# Edits to a minibinder against an Enterococcus Mga-family protein

The site posed a problem of mixed chemistry: a helical surface on which aliphatic and aromatic side chains lay among charged and amide groups. A binder had to cover the nonpolar parts without leaving polar groups buried and unpaired. The target was the M protein trans-acting positive regulator (MGA) HTH domain-containing protein from Enterococcus, possibly a single domain of it, and the starting design was a helical minibinder of 83 residues.

Target sequence: MNVKGKRMMLDNLLESKVRNKVLIFMILFNNNVLHLDKMSTYLNISDVYLKYLVTELNQLLQGKARIQFQKNKHLKLIMAKNVNYLEIIHQIYGESIIL

Starting design: NKEEELRKEVDRFGRRAKELYEEGKISSSMLRFVMLVYPAVFALLSFISKNSDDEDEEDKKIDKLKKQFEGFVKMFEESVSSQ

This is the structural model for those sequences.
């Protein structure tokens, strides 16, 4: 466990798919609209895989948020009113949090 | 600068969560959730730095991220105190 802390703490305990989904959401939440190639380049994943992850995010977040594929390869985040972004990150994570 | 200050706050929070876990005060599930958010904030700071062409735009995005992170910290601390 401790040997693997040289990148980010507990990175090896988190599924990279879940990590990428959280990053996609947070980047779009902060920027609202972003070119798909900027996102895929930053995450170091293919455009095809990024589109797949966005599709899974849209299924998971149905009713709370949606990421639209727009013209010229842009992604736009649309959130329902009064949705707390922390609820979305928690849902992407998918495990119970003892509150 | 604002970016460096937020990085220090995020790093301190990550260390605090690990210490609480080692002391048995938070669950492994809570630690893993914090360990999802903590590095995502670092990654987003890096993204903002690389992809903002305007100093005002960068500052606004960092301020927004700081407020979001502070909201997360407050929610986390309330959760810990209710145990």
């Amino acid at each position: 466990m401790n040997v693997k802390g040289k990148r980010m703490m507990l990175d090896n305990l988190l599924e990279s798919k879940v990590r990428n989904k959280v990053l996609i959401f947070m980047i779009l939440f902060n920027n609202n609209v972003l070119h798909l190639d900027k996102m895929s380049t930053y995450l170091n994943i293919s455009d095809v895989y990024l589109k797949y992850l966005v599709t899974e995010l849209n299924q998971l977040l149905q009713g709370k948020a949606r990421i639209q594929f727009q013209k010229n390869k842009h992604l736009k985040l649309i959130m329902a009113k009064n949705v707390n972004y922390l609820e979305i990150i928690h849902q992407i994570y998918g495990e119970s949090i003892i509150l | 600068n604002k970016e460096e200050e937020l990085r220090k706050e995020v790093d301190r929070f990550g260390r605090r969560a690990k210490e609480l876990y080692e002391e048995g005060k938070i669950s492994s599930s809570m630690l893993r959730f914090v360990m999802l958010v903590y590095p995502a904030v670092f990654a987003l700071l890096s993204f903002i730095s690389k992809n903002s062409d305007d100093e005002d735009e960068e500052d606004k995005k960092i301020d927004k991220l700081k407020k979001q992170f502070e909201g997360f910290v407050k929610m986390f601390e309330e959760s810990v105190s209710s145990q």

All structures and effects on binding were computed, not measured, and may be mistaken. Each candidate was made from and compared with the baseline, the best design up to that point. Residues belong to the binder unless assigned to the target.

1. The edits F33→I, P39→V, I48→Q and K61→E gave a poorer predicted binder than the starting design. The first three lay in helix 2, and the fourth reversed a charge in helix 3. Neither design could be placed reliably on the target, so contacts could not explain the decline.

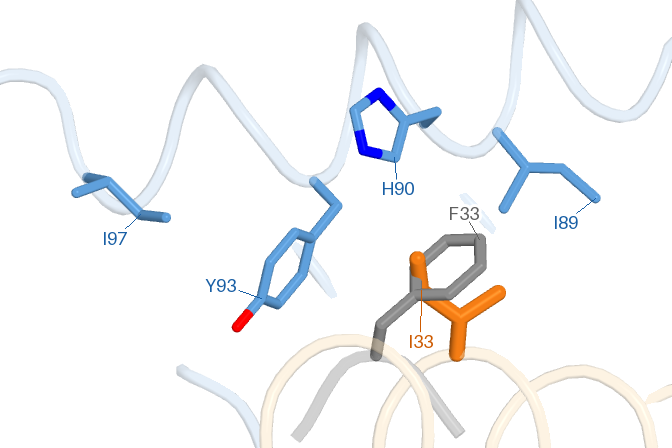
F33→I with target residues I89, H90, Y93 and I97; in the close-ups, the old side chain is gray, the new one orange and the target's residues blue. The close-ups each come from a single predicted structure, whose polar contacts are dashed; a bond that most other predictions lack is treated as absent in the text.

2. With K18→E, S29→R, Q68→N and G71→A, computed binding stayed about level. These edits reversed a charge in helix 1, added one in helix 2, and shortened an amide and replaced a glycine in helix 3. The binder's position remained uncertain, and the edits were not kept.

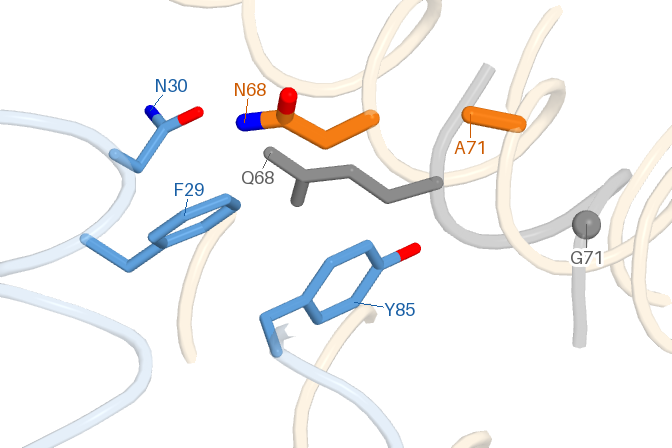
Q68→N and G71→A with target residues F29, N30 and Y85.

3. Computed binding went down after M30→Q, R32→M, P39→T and I48→V, all in helix 2. Replacing proline restores a backbone NH and can regularize a helix, but this combination produced no dependable model of the complex.

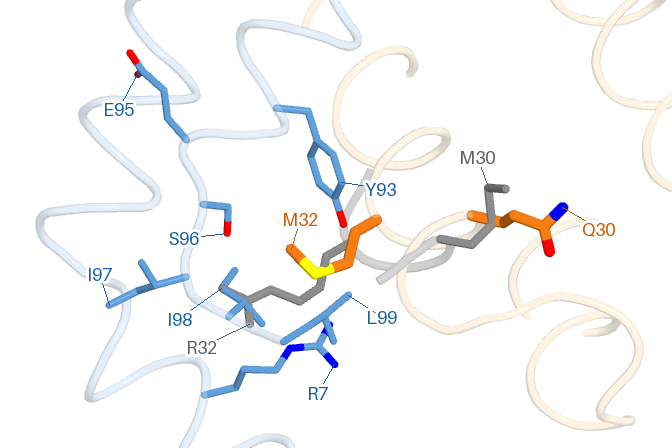
R32→M and M30→Q with target residues R7, Y93 and E95 to L99.

4. The candidate carrying M30→I, R32→E, M35→V and F42→W was expected to be a weaker binder. Helix 2 received two β-branched residues, a reversed charge and a larger ring. Without a trustworthy placement, no one edit could be blamed.

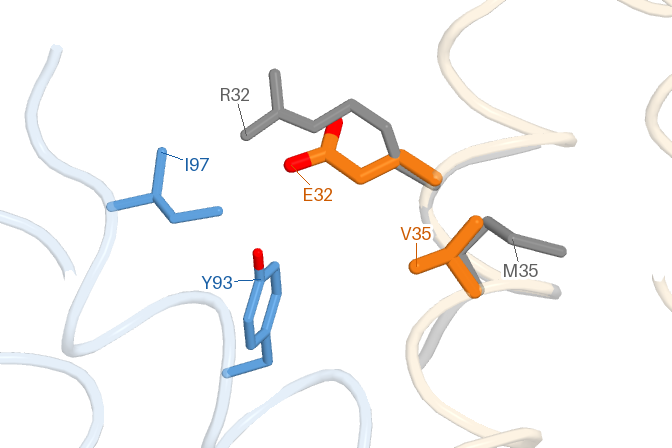
R32→E and M35→V with target residues Y93 and I97, the old binder superimposed on the new pose.

5. Combining S29→Q, M30→Y, F33→Y and F47→L lowered computed binding. Two tyrosines entered the early part of helix 2, and a ring was lost near its far end. How these residues met the target was unresolved.

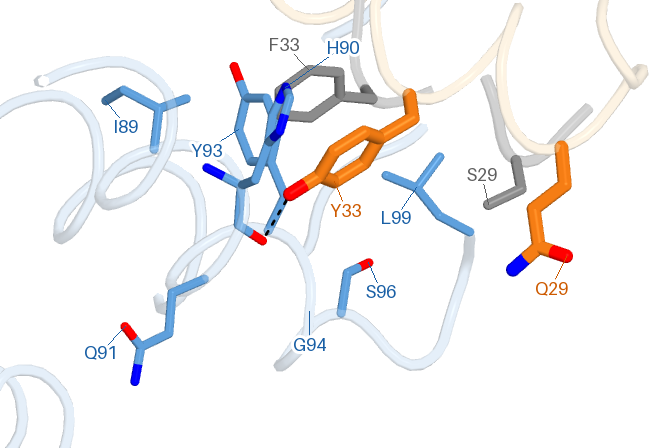
F33→Y and S29→Q with target residues including I89, H90, Y93 and L99.

6. F33→L and L44→A together made a poorer predicted binder. Both reduced the nonpolar bulk of helix 2, which might have left less surface to bury, although the models were too uncertain to show this.

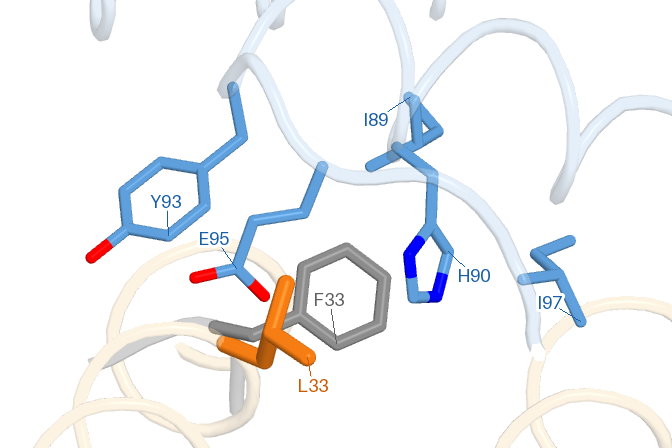
F33→L with target residues I89, H90, Y93, E95 and I97.

7. After M35→A and N51→Q in helix 2, with K61→V and Q68→L in helix 3, computed binding fell. The helix 3 edits exchanged side chains capable of hydrogen bonding for hydrocarbon, and no defined interface emerged.

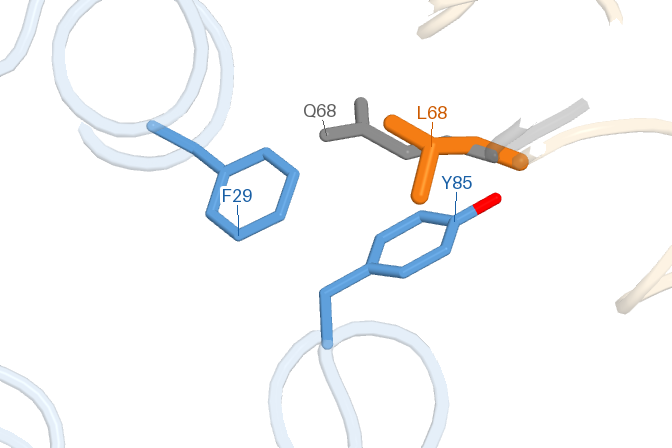
Q68→L with target residues F29 and Y85.

8. F33→Y, M35→R, F47→K and Q83→R yielded a candidate expected to bind more weakly. It gained two positive charges in helix 2 and another at the C-terminus. Its orientation on the target was unsettled, leaving the cause unknown.

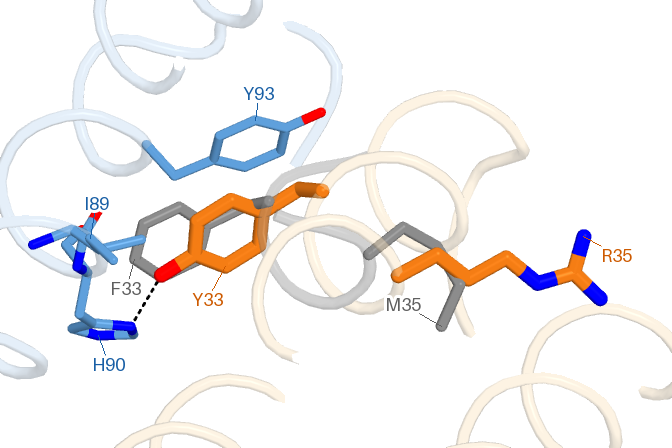
F33→Y and M35→R with target residues I89, H90 and Y93, the old binder superimposed on the new pose.

9. Computed binding dropped with M35→R, L36→T, Q68→K and F72→M. Helix 2 became more polar, while helix 3 gained a charge and lost a ring. There were no reliable contacts to interpret, and the starting design remained the baseline.

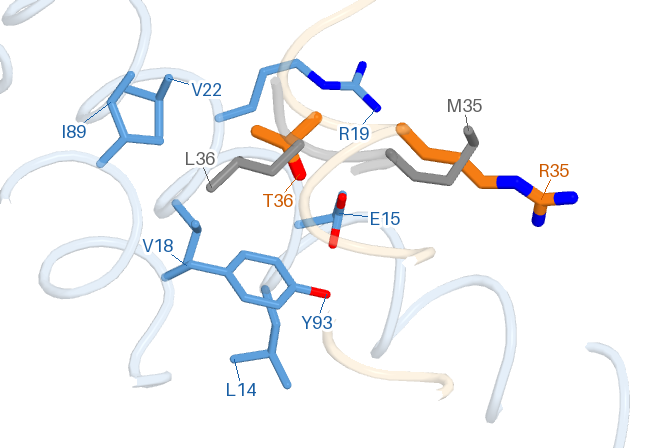
L36→T and M35→R with target residues including V18, R19, V22 and Y93.

10. S29→R, F33→L, P39→S and V41→S, all in helix 2, produced a better predicted binder. Unlike the baseline, it took up a well-defined position. R29 lay against target Y93 and L99, with a hydrogen bond from its backbone to that tyrosine, and L33 packed on the same ring. S39 hydrogen-bonded to target R19, while S41 grazed target M26. Serine plausibly suited position 39 because its hydroxyl can accept a hydrogen bond from arginine, but no edit was isolated. S29→R, F33→L and other replacements of P39 had all appeared in earlier combinations that brought no gain. The four edits were carried forward as the new baseline.

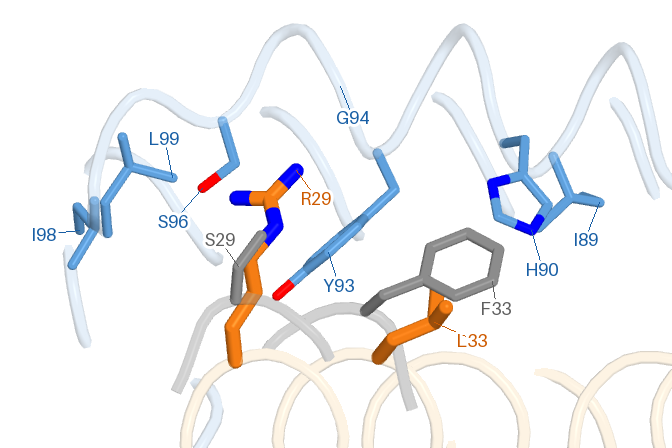
F33→L and S29→R with target residues including I89, H90, Y93 and L99.

11. Adding S28→K and N51→Y, at opposite ends of helix 2, left computed binding essentially unchanged. S28 had made no persistent contact, and K28 only brushed target L99. Where N51 had just reached target K38, Y51 rested against target K38 and Y42. The added contact brought no net benefit in this pairing, and the baseline was retained.

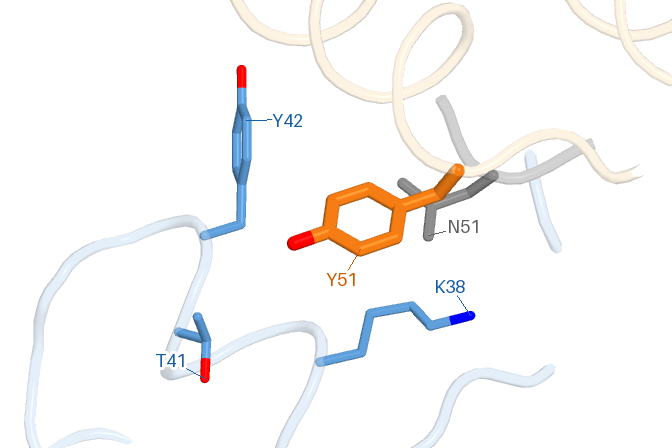
N51→Y with target residues K38, T41 and Y42.

12. The candidate with I48→S and Q68→W was expected to be a weaker binder. In the baseline, I48 of helix 2 had lightly touched target N30, and Q68 of helix 3 had packed against target F29 and Y85. After the edits, the binder could no longer be placed with confidence. Tryptophan may have been too bulky beside those two rings, though the loss of isoleucine could also have contributed.

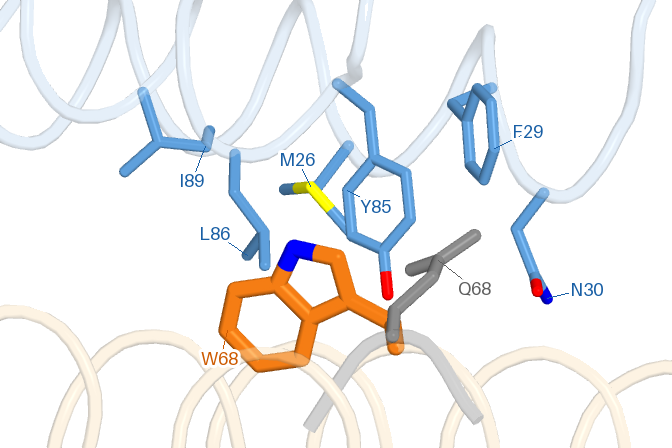
Q68→W with target residues including F29, N30, Y85 and L86.

13. L44→A alone sent computed binding down. From helix 2, the leucine had covered target M26, I27 and N30, whereas alanine made only glancing contact with target L23, M26 and Y42. This suggested that position 44 needed a nonpolar side chain long enough to reach the target's methionine and isoleucine. L44 was kept.

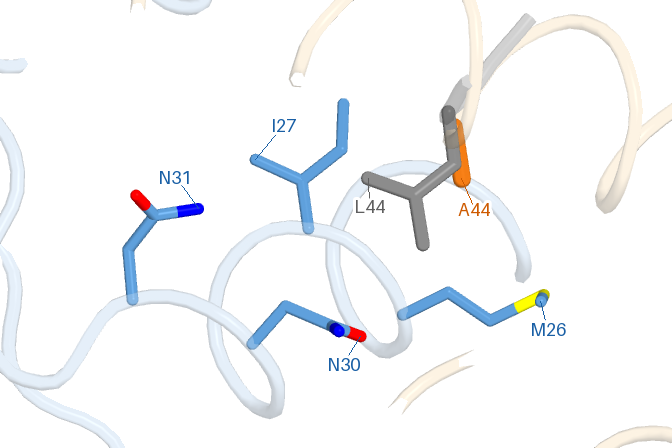
L44→A with target residues M26, I27, N30 and N31.

14. Y38→E gave neither a better nor a poorer predicted binder. Neither side chain at this helix 2 position made lasting contact with the target, which probably explained why so large a chemical change was tolerated. The edit was not adopted.

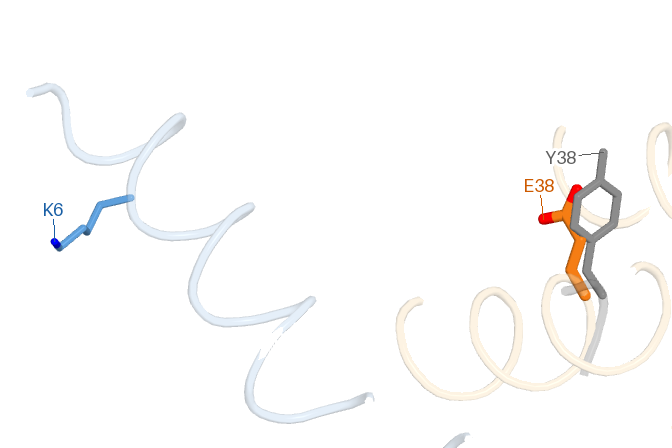
Y38→E with target residue K6.

15. With A43→G and S46→G in helix 2, computed binding went up sharply. G43 lost the alanine's packing against target L23 but kept its backbone hydrogen bond to target Y42. Position 46 touched that tyrosine only lightly, both before and after. Elsewhere, the backbone of F47 gained a hydrogen bond to target Y42, and A40 lost its packing against target L23. Glycine usually destabilizes a helix, but removing side chains here may have let the tyrosine settle closer to the binder's backbone. The separate effects of the two edits were unknown, and both entered the baseline.

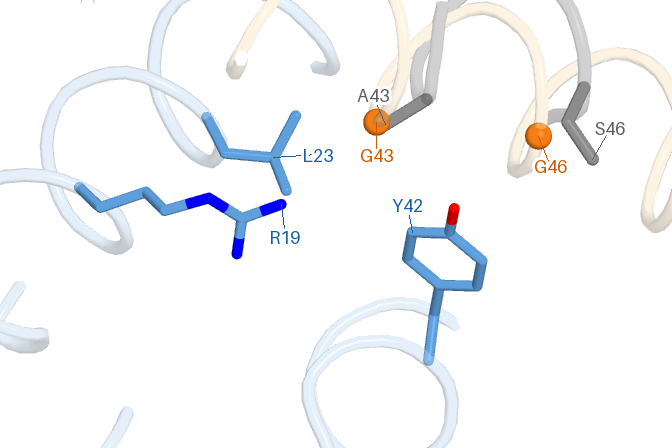
A43→G and S46→G with target residues R19, L23 and Y42.

16. Y38→F and F72→L made a far poorer predicted binder. Position 38 still had no stable target partner, and L72 in helix 3 lay against target L86 as F72 had, so the contacts did not explain the size of the loss. Because position 38 had tolerated glutamate, removal of the ring at 72 was the likelier cause, although it was not tested alone.

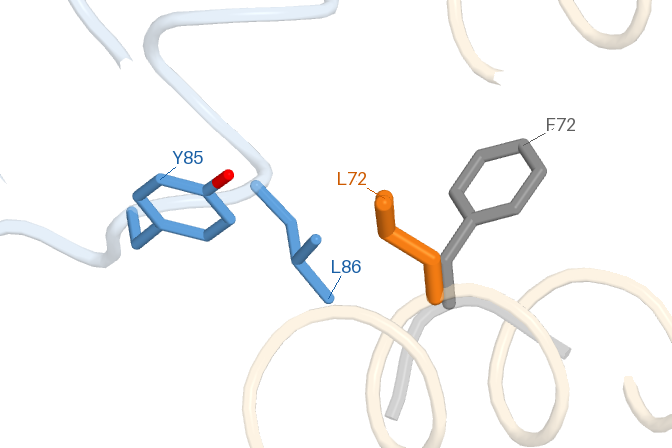
F72→L with target residues Y85 and L86.

17. Computed binding declined with S41→T. Serine and threonine both made marginal contact with target M26, so the interface offered no clear reason. The extra methyl group might have crowded its neighbors, or β-branching might have suited helix 2 poorly. Serine stayed in the baseline.

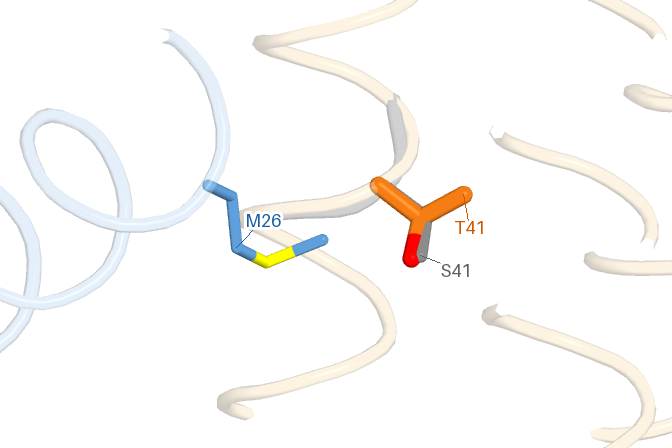
S41→T with target residue M26.

18. With N51→Y as its only edit, the candidate was expected to be a stronger binder. The asparagine had skimmed target K38, whereas the tyrosine packed against target K38 and Y42. A40 also gained contact with target V22, and F47 with target K38. A broad ring at the end of helix 2 probably matched the lysine's hydrocarbon stem and the neighboring aromatic better than a short amide did. The same edit had brought no gain in candidate 11, which included S28→K and lacked the two glycines; either difference could have mattered. Y51 was carried forward.

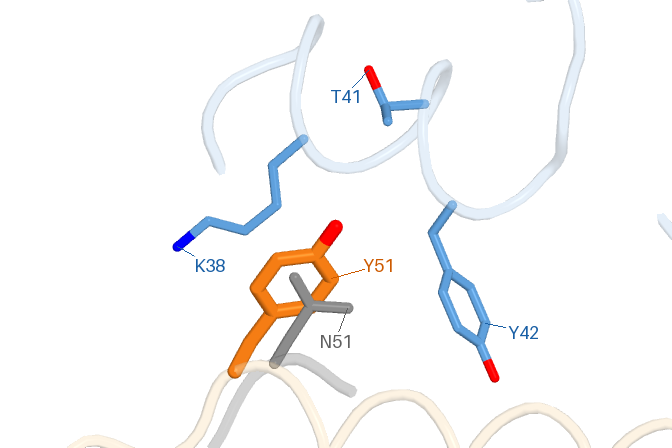
N51→Y with target residues K38, T41 and Y42.

19. L44→A with Q68→N drove computed binding down steeply. A44 still met target M26 but lost the leucine's packing against target I27 and N30. N68 kept the glutamine's contacts with target F29 and Y85 and added a backbone hydrogen bond to the latter. Elsewhere, packing was lost between A40 and target M26 and between K61 and target N30. Candidate 13 pointed to L44→A as part of the cause, but the share due to the shorter amide was unknown. Neither edit was kept.

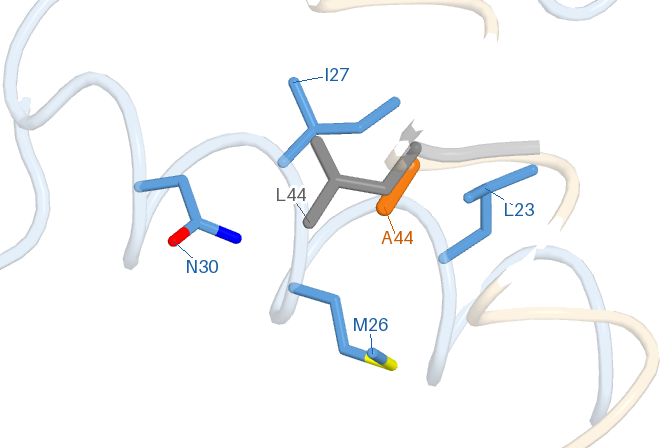
L44→A with target residues L23, M26, I27 and N30.

The best design overall was candidate 18, which carried S29→R, F33→L, P39→S, V41→S, A43→G, S46→G and N51→Y, all in helix 2. It was a far better predicted binder than the starting design, and its interface was modelled with confidence.

Final design: NKEEELRKEVDRFGRRAKELYEEGKISSRMLRLVMLVYSASFGLLGFISKYSDDEDEEDKKIDKLKKQFEGFVKMFEESVSSQ

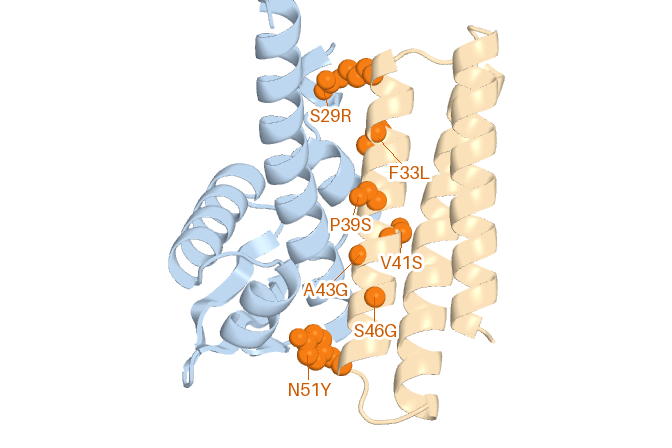
The whole final complex, with the target in pale blue, the binder in pale orange and the side chains that differ from the start as orange spheres.

The predictions favored a binder that laid helix 2 along the target, with sizeable side chains near both ends. At one end, R29, R32, L33 and L36 presented aliphatic surface to target Y93, and L36 also reached target V18, R19 and V22. At the other, the rings of F47 and Y51 packed against target K38 and Y42, with K50 also meeting that tyrosine and F47 extending to target I27 and L34. Between them, the favored pattern was a small hydrogen-bonding residue at 39 for target R19, alanine at 40 against target V22 and M26, serine at 41, and leucine at 44 over target M26, I27 and N30. Glycines at 43 and 46, beside target Y42, were favored as a pair.

Helix 3 supplied the rest of the modelled interface with its original residues. K61 hydrogen-bonded to target N30 and N31, and K64 to the backbone of target F29. Q68 lay against target F29 and Y85, while the nonpolar F72 and M75 covered target L86.

On the evidence of single edits, the predictions disfavored alanine at 44 and threonine at 41. Less certainly, because the edits came in combination, they argued against trading the ring at 72 for leucine, or replacing Q68 with tryptophan while making position 48 small and polar. Overall, they favored nonpolar bulk over target M26 and I27, and room for the binder's backbone beside target Y42.